Helix by helix on a staphylococcal LXG domain: substitutions in a small two-helix binder

The surface covered by the binder is a long, mostly greasy stretch of helices. At one end, target Phe19, Leu25, Tyr30, Phe36 and Phe37 form an aromatic-rich patch, with acidic Asp22 beside it. The middle is lined by Ala11, Leu12, Ala15, Leu41, Leu44 and Met48. At the other end lie Met5, Asn8, Cys59 and Phe62, with the charged pair Lys56 and Asp60 close by.

The target is an LXG domain-containing protein from Staphylococcus aureus; LXG domains are best known from toxins exported by type VII secretion. Every structure and every binding outcome described here was computed by a structure prediction model, and none was measured in a laboratory.

Target sequence: MSQTMNSNYDALEKAITQFINDDALKGKAYTSAKQFFSTVLIPLSTSMKTLSDLTKQACDNFVSRYTSEVEHIFKRIRA

The starting design is a 72-residue minibinder with two helices joined by a short loop. Helix 1 ran from target Phe62 towards the aromatic patch, and helix 2 ran back again. This design was the first "current lead", the reference for each mutant until another replaced it.

Starting design: MSLAEAFKKFLKPIEKNFDRFPKILDDAVKKPLKNLKGDKKAKKYVKKIAKPLEKLKKDHKSQWKEMYDEIE

In silico complex, binder last:
Amino acid sequence: MSQTMNSNYDALEKAITQFINDDALKGKAYTSAKQFFSTVLIPLSTSMKTLSDLTKQACDNFVSRYTSEVEHIFKRIRA
Amino acid sequence: MSLAEAFKKFLKPIEKNFDRFPKILDDAVKKPLKNLKGDKKAKKYVKKIAKPLEKLKKDHKSQWKEMYDEIE
């Protein structure tokens, strides 16, 4: 789940970073867009990746614990 | 209410925020790039940035469905 979404966020950040670092893009409009992208969009994308990772980890922990407890109960019932 | 159902209810607000985020990014990216519309160099970056945004929108829904199915 989060690995696929993180790959898309990484691709987005890479494209935005290429825009920011392209020195051929000059002028006030480009400078303003570069500042907004670097100070707002990149941190926002990074924050979403962190949230995605934390959400996936919580889901994996829930599934692991739930599956283990259900399997243990079934073993007792069948025994 | 089962523990799995309670956990899914906990996840619903998080999913809803993830649903809105690709749109927010798309709007935030397109406005500054629209101001550069007359420059051919800006057009290539519009495409390079739009592609992962569209994949985020598409993959987001299927990823959440897979996660909900796993909890079941």
């Amino acid at each position: 789940m989060s690995q696929t979404m993180n790959s898309n966020y990484d691709a987005l950040e890479k494209a935005i970073t290429q825009f920011i670092n392209d020195d051929a893009l000059k002028g006030k409009a480009y400078t303003s867009a570069k500042q907004f992208f670097s100070t707002v969009l990149i941190p926002l994308s990074t924050s979403m990746k962190t949230l995605s990772d934390l959400t996936k980890q919580a889901c994996d922990n829930f599934v692991s614990r739930y599956t283990s407890e259900v399997e243990h109960i079934f073993k007792r019932i069948r025994a | 209410m089962s523990l799995a159902e309670a956990f899914k209810k906990f996840l619903k607000p998080i999913e809803k925020n993830f649903d809105r985020f690709p749109k927010i990014l798309d709007d935030a990216v397109k406005k500054p790039l629209k101001n550069l519309k007359g420059d051919k160099k800006a057009k290539k970056y519009v495409k390079k940035i739009a592609k992962p945004l569209e994949k985020l929108k598409k993959d987001h829904k299927s990823q959440w469905k897979e996660m909900y199915d796993e909890i079941e």

1. The first mutant carried tyrosine 45 to glutamine, early in helix 2. Tyr45 lay against target Gln18, Phe19, Asp22 and Leu25 and hydrogen-bonded to Asp22. Predicted affinity was lower, so the starting design remained the current lead. Gln45 kept the hydrogen bond to Asp22 but, of the greasy neighbours, touched only Phe19. The likely reason is the loss of the aromatic ring, which a small polar side chain could not replace.

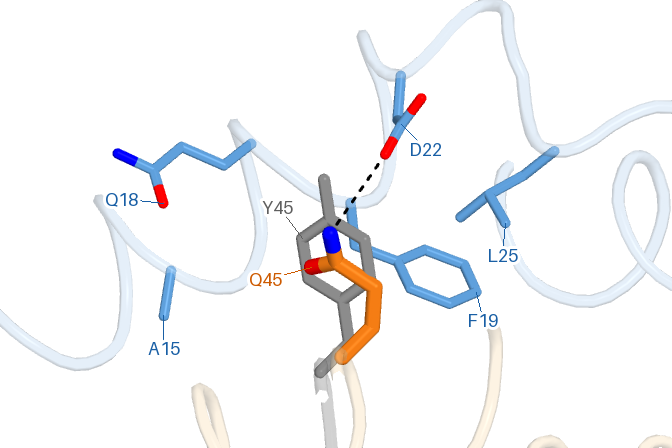
Tyrosine 45 to glutamine, with the old side chain gray, the new one orange, and target Ala15, Gln18, Phe19, Asp22 and Leu25 blue. Only one of the repeated predictions is pictured each time, with dashes for its possible hydrogen bonds; the text counts only contacts that most of the models share.

2. Next came leucine 3 to threonine, near the start of helix 1, where Leu3 rested on target Phe62. The substitution was predicted to be harmless, with affinity about unchanged, and the current lead stayed as it was. Thr3 still met Phe62 and also reached Tyr66. Threonine is smaller but keeps a methyl group, which was probably enough for this contact.

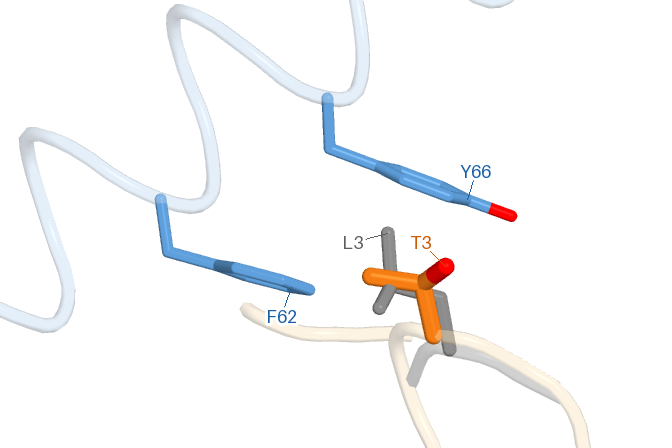
Leucine 3 to threonine beside target Phe62 and Tyr66.

3. This mutant combined leucine 33 to glutamine, late in helix 1, with leucine 36 to aspartate, in the loop. Leu33 sat against target Phe19 and Phe37, and Leu36 against Phe19, Ala29 and Tyr30. Together the two were predicted to be very harmful, and the mutant was dropped. The model did not place it reliably, so no new contacts can be read. A polar and a charged side chain probably suited this aromatic patch poorly, but the pair does not show which one did the damage.

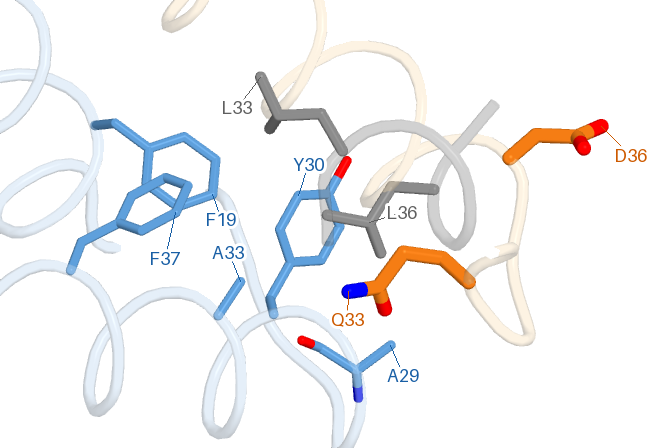
Leucine 33 to glutamine and leucine 36 to aspartate, laid onto the earlier design's pose, with target Phe19, Ala29, Tyr30, Ala33 and Phe37.

4. In the middle of helix 2, proline 52 was changed to leucine. Pro52 touched target Ala11 and Leu12. Predicted affinity was higher, and this mutant became the current lead. Leu52 met the same two residues, so its own contacts do not explain the gain. Elsewhere, binder Lys41 formed a salt bridge with target Asp22, while binder Leu11 lost Cys59 and Lys55 lost Asn8. Leucine's larger greasy side chain may simply have filled the space better.

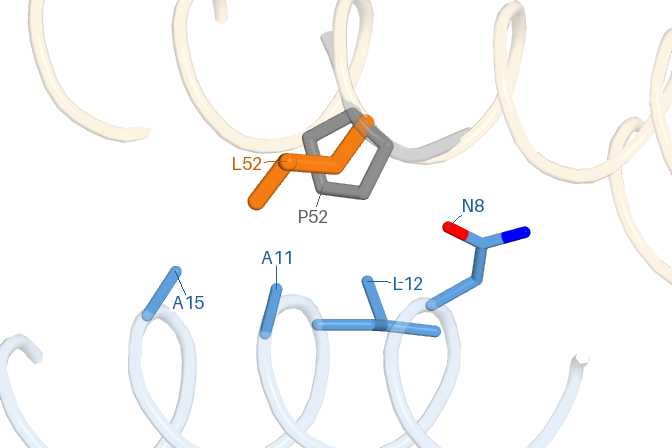
Proline 52 to leucine beside target Asn8, Ala11, Leu12 and Ala15.

5. Proline 22 to phenylalanine followed, in helix 1. Pro22 had no steady contact with the target. The substitution was predicted to be helpful, and the mutant was carried forward as the current lead. Phe22 now lay against target Met48, and binder Ile14, Ile24 and Leu25 gained leucine contacts nearby, although Phe21 let go of Tyr9. The likely benefit was a large aromatic side chain covering greasy surface that had been left unused.

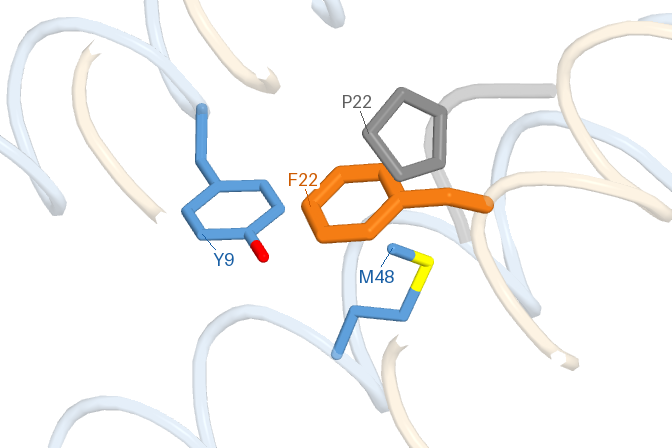
Proline 22 to phenylalanine, with the old binder laid onto the new pose, near target Tyr9 and Met48.

6. Two substitutions were made together here: phenylalanine 7 to methionine in helix 1 and leucine 56 to glutamate in helix 2. Phe7 sat on target Ala58, Cys59 and Phe62; Leu56 sat on Met5, Asn8 and Tyr9. Predicted affinity was far lower, and the current lead was kept. Again the model gave no trustworthy placement, so the new contacts are unknown. Glutamate brings a negative charge to a largely greasy site, a plausible cause, but this mutant alone cannot separate the two changes.

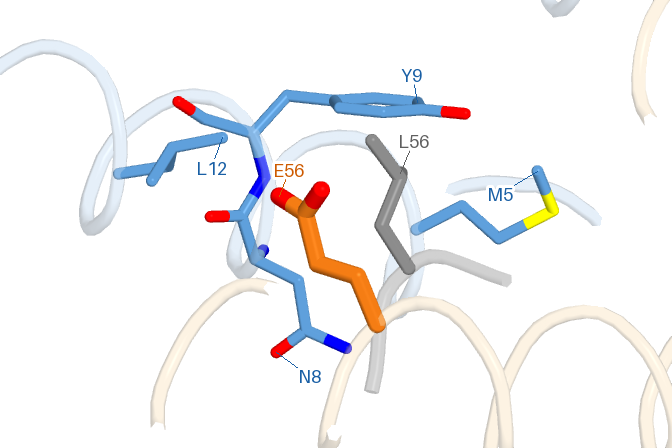
Leucine 56 to glutamate, one of this mutant's two substitutions, near target Met5, Asn8, Tyr9 and Leu12.

7. Another double mutant joined alanine 4 to arginine, at the start of helix 1, with leucine 36 to phenylalanine, in the loop. Ala4 only grazed target Phe62, while Leu36 contacted Ala29 and Tyr30. The pair was predicted to be helpful and became the current lead. Arg4 lay along Phe62 and Tyr66, Phe36 added Ala33 to its neighbours, and binder Glu70 formed a salt bridge with target Lys56. Both new side chains are larger and probably covered more surface, but their shares of the gain cannot be separated.

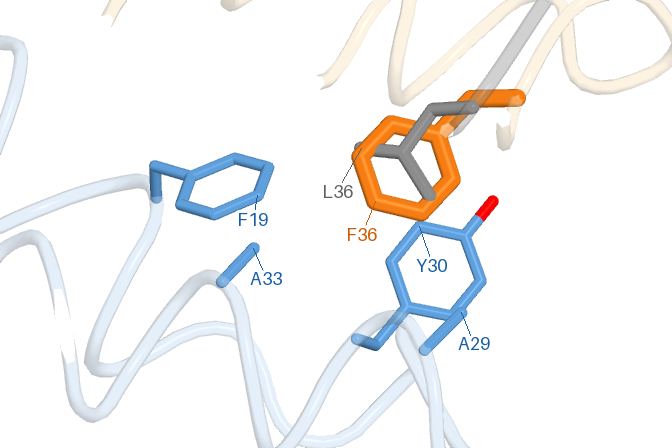
Leucine 36 to phenylalanine, one of this mutant's two substitutions, beside target Phe19, Ala29, Tyr30 and Ala33.

8. Isoleucine 14 to arginine altered helix 1 where Ile14 rested on target Leu51. Predicted affinity was about the same, and the current lead did not change. Arg14 gave up Leu51 and came only loosely near Thr55. Elsewhere, binder Phe10 gained Ala58 while Arg4 lost Phe62. A long charged side chain can often stay in contact with water at an interface, which may be why it was tolerated here.

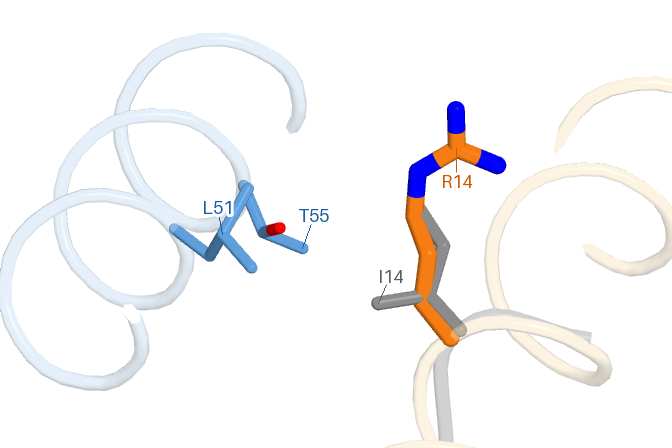
Isoleucine 14 to arginine near target Leu51 and Thr55.

9. Position 45 was revisited with tyrosine 45 to lysine. In the current lead, Tyr45 still contacted target Gln18, Phe19, Asp22 and Leu25 and hydrogen-bonded to Asp22. This substitution was predicted to be harmless, neither raising nor lowering affinity appreciably, and the current lead stood. Lys45 gave up the greasy contacts but formed a salt bridge with Asp22. Its positive charge opposite an acid probably made up for the lost ring, something the uncharged glutamine of the first mutant could not offer.

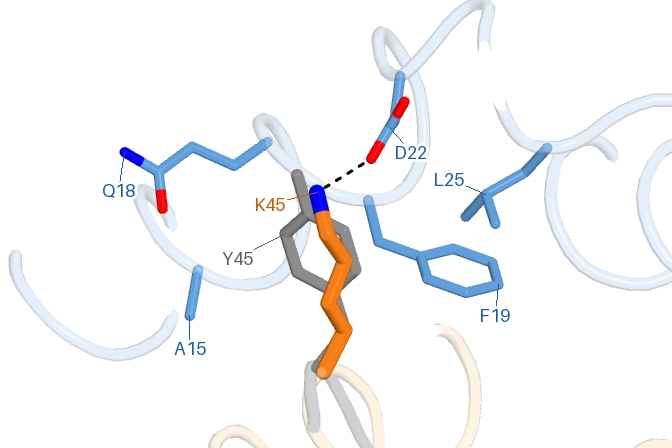
Tyrosine 45 to lysine, with target Ala15, Gln18, Phe19, Asp22 and Leu25.

10. One position along helix 2, valine 46 was changed to leucine. Val46 made no steady contact with the target. Predicted affinity was higher, and the mutant became the current lead. Leu46 reached target Phe37, and the backbone of binder Asp39 gained a hydrogen bond to Tyr30. In exchange, Phe36 lost Ala29 and Tyr30, and Pro32 lost Phe37. The extra length of leucine probably let a greasy side chain reach the aromatic patch.

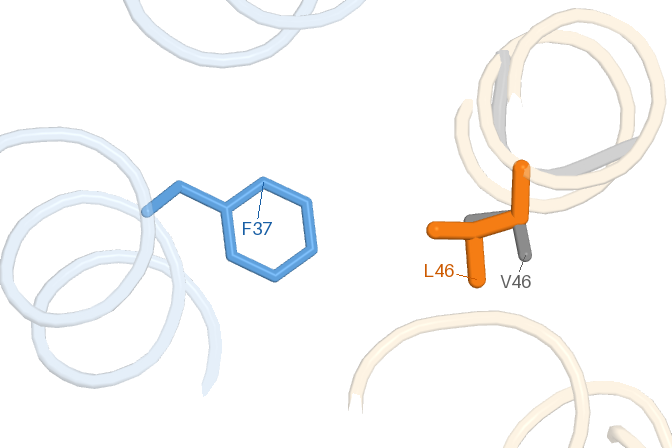
Valine 46 to leucine beside target Phe37.

11. Leucine 3 was then changed to alanine. In the current lead, as at the start, Leu3 lay on target Phe62. No real change in affinity was predicted, and the current lead was retained. Ala3 still touched Phe62, though binder Leu25 lost Leu44 farther along. With threonine also tolerated earlier, bulk at this end of the helix seems to matter little.

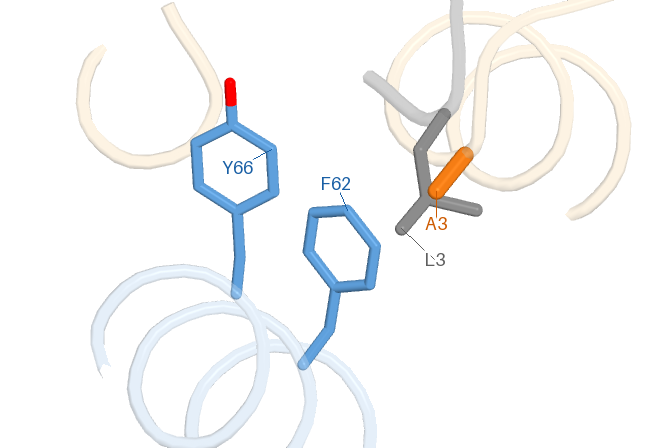
Leucine 3 to alanine beside target Phe62 and Tyr66.

12. Proline 32 to tyrosine came next, late in helix 1. Pro32 had no steady target contact in the current lead. The mutant was predicted to bind about as well as the current lead, which was kept. Tyr32 met target Ala33 and Phe37, and binder Phe36 regained Ala29, Tyr30 and Ala33. However, Asp39 lost its backbone hydrogen bond to Tyr30, and Lys41 and Ala42 lost Asp22 and Leu25. The new aromatic contacts were probably offset by these losses.

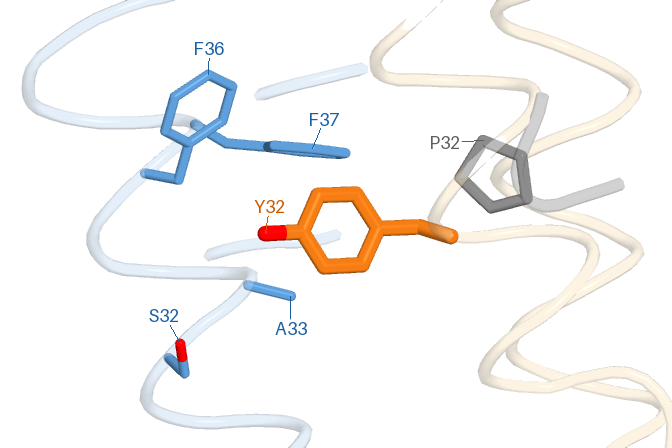
Proline 32 to tyrosine, with target Ser32, Ala33, Phe36 and Phe37.

13. Near the end of helix 2, glutamate 70 was changed to lysine. Glu70 sat close to target Asp60, a residue of the same charge. The reversal was predicted to be harmless, and the current lead remained. Lys70 formed a salt bridge with Asp60 but came near Lys56, now the like charge. Attraction to one neighbour and repulsion from the other may have roughly cancelled.

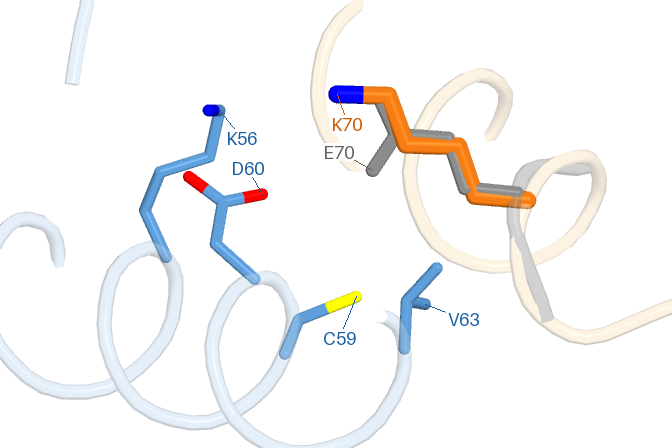
Glutamate 70 to lysine, with target Lys56, Cys59, Asp60 and Val63.

14. The same glutamate 70 to lysine was then paired with isoleucine 71 to valine. Glu70 was again beside target Asp60, and Ile71 contacted Cys59 and Phe62. Predicted affinity was essentially unchanged, so the current lead held. Lys70 bridged to Asp60 as before, still near Lys56, while Val71 kept Phe62 and lost Cys59. Valine is only slightly smaller than isoleucine, which probably limited the effect.

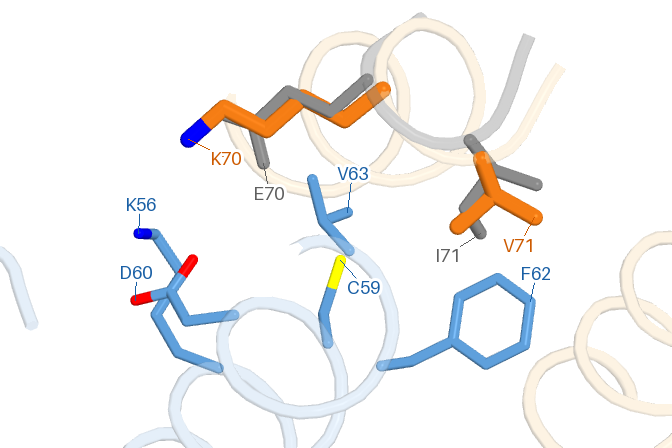
Glutamate 70 to lysine with isoleucine 71 to valine, beside target Lys56, Cys59, Asp60, Phe62 and Val63.

15. Isoleucine 71 to valine was also modelled alone, starting from the same contacts with target Cys59 and Phe62. By itself it too was predicted to be harmless, and nothing was carried forward. Val71 stayed on Phe62 without Cys59, and binder Trp64 lost Thr55. The retained greasy contact with Phe62 probably sufficed.

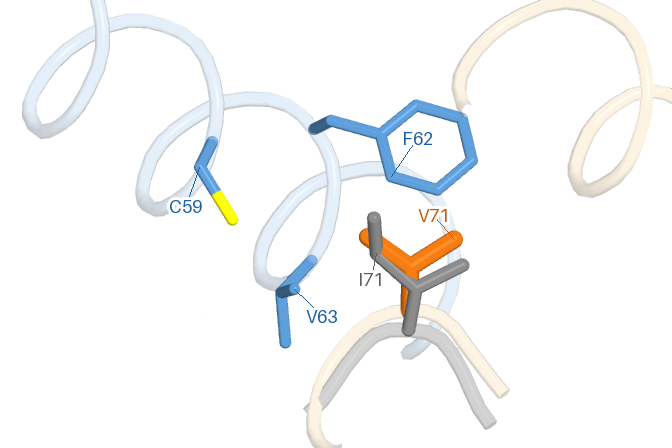
Isoleucine 71 to valine near target Cys59, Phe62 and Val63.

16. In helix 2, leucine 53 was cut back to alanine. Leu53 had only a marginal contact with target Leu12. The predicted affinity hardly moved, and the current lead stayed in place. Ala53 kept the same marginal contact, while across the interface binder Phe22 lost Met48 and Phe21 gained Tyr9. Since the leucine had contributed little contact, there was probably little to lose.

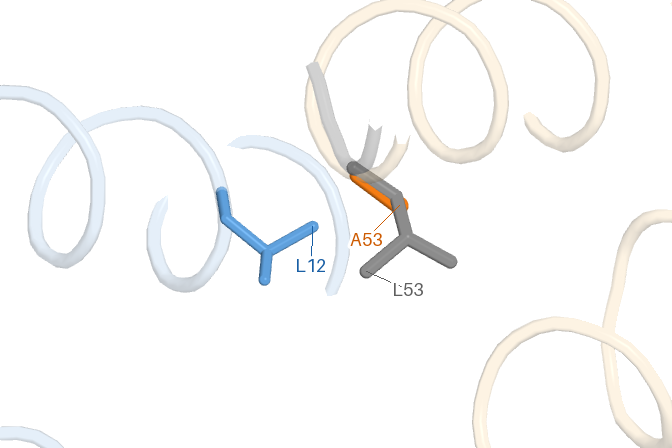
Leucine 53 to alanine beside target Leu12.

17. Leucine 56 to tyrosine returned to a position altered before. In the current lead, Leu56 lay against target Tyr9. Predicted affinity was far lower, and the mutant was discarded. Yet Tyr56 touched more of the target: Met5, Asn8, Tyr9, Leu12 and Met48, with a hydrogen bond to Tyr9. The contacts therefore do not explain the result. Binder His60 lost its own hydrogen bond to Tyr9, and one possibility is that tyrosine was too large for the site.

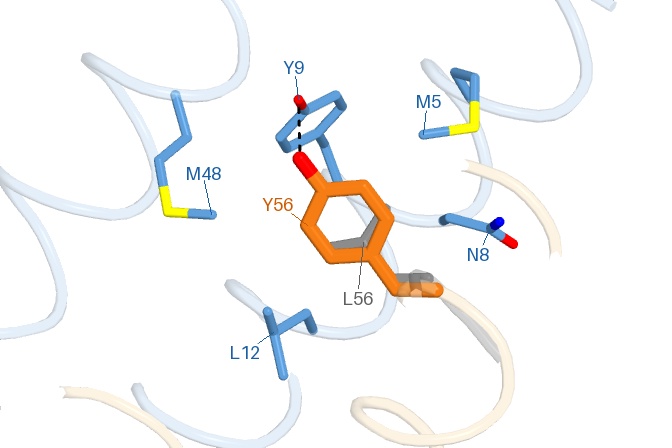
Leucine 56 to tyrosine, with target Met5, Asn8, Tyr9, Leu12 and Met48.

18. In the loop, aspartate 39 was changed to serine. Asp39 lay near target Leu25 and Tyr30, and its backbone hydrogen-bonded to Tyr30. The substitution was predicted to be harmless, and the current lead was unchanged. Ser39 kept the backbone hydrogen bond and added another to Tyr30, while binder Asp59 and His60 lost Met5. The negative charge was apparently not needed here, as a small polar side chain served about equally well.

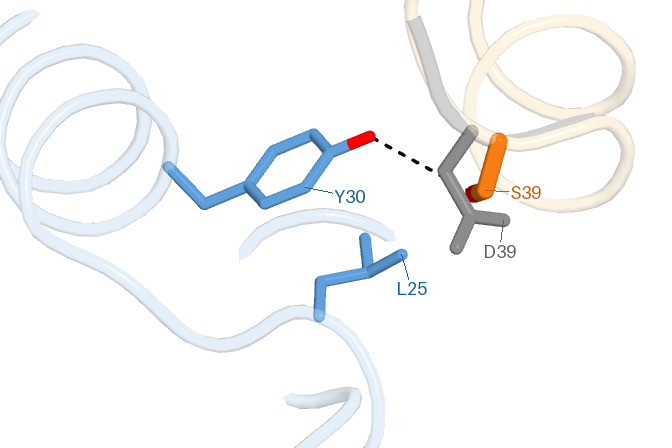
Aspartate 39 to serine beside target Leu25 and Tyr30.

19. Finally, phenylalanine 7 to methionine was modelled on its own. Phe7 contacted target Ala58, Cys59 and Phe62. Predicted affinity was about the same, and the current lead was not replaced. Met7 held all three contacts, probably because it is also large and greasy. This suggests that leucine 56 to glutamate did most of the harm in the earlier double mutant, although that one was built on an earlier lead.

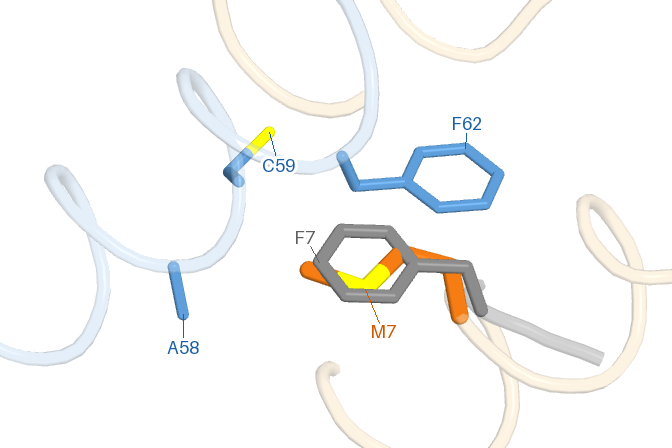
Phenylalanine 7 to methionine beside target Ala58, Cys59 and Phe62.

The best design overall was therefore the valine 46 to leucine mutant, which also carried arginine 4, phenylalanine 22, phenylalanine 36 and leucine 52. Its predicted affinity was far higher than that of the starting design, and the model was confident of its interface.

Final design: MSLREAFKKFLKPIEKNFDRFFKILDDAVKKPLKNFKGDKKAKKYLKKIAKLLEKLKKDHKSQWKEMYDEIE

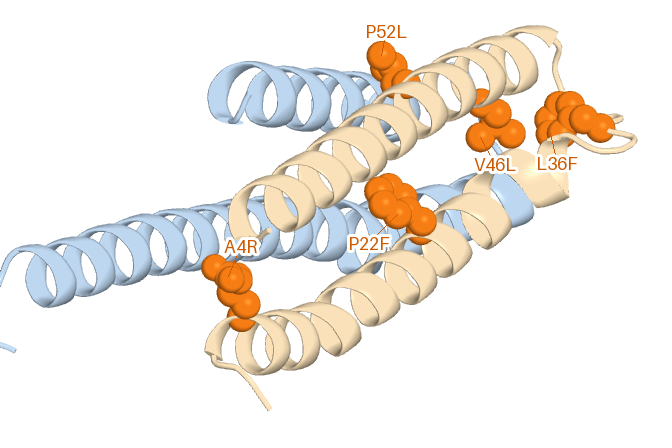
The whole final complex, with the target pale blue, the binder pale orange, and the side chains that differ from the starting design shown as orange spheres.

What this target wants from a binder, as far as the predictions show, is a long greasy face on two helices, with a few well-placed polar contacts. They favored phenylalanine at 22 against target Met48, leucine at 46 against Phe37, and leucine at 52 against Ala11 and Leu12. Arginine 4 and phenylalanine 36 were favored as a pair, so neither can be credited alone. Position 45, facing Asp22, favored an aromatic ring that can hydrogen-bond or a positive charge; glutamine offered neither.

Position 56 was the most sensitive single site. The predictions favored keeping leucine there, avoiding tyrosine and probably glutamate. They also argued against putting glutamine at 33 and aspartate at 36 together, beside the aromatic patch.

Other sites were more forgiving. Position 3 accepted small side chains, 7 accepted methionine, 14 arginine, 32 tyrosine, 39 serine, 53 alanine, 70 lysine and 71 valine, all with little predicted change. Phe18, Phe21, Leu25, Ile49 and Met67 of the binder also contact the target but were never varied, so their importance remains open. One caution applies throughout: tyrosine 56 gained contacts and still fared far worse, so more contact did not always mean higher predicted affinity.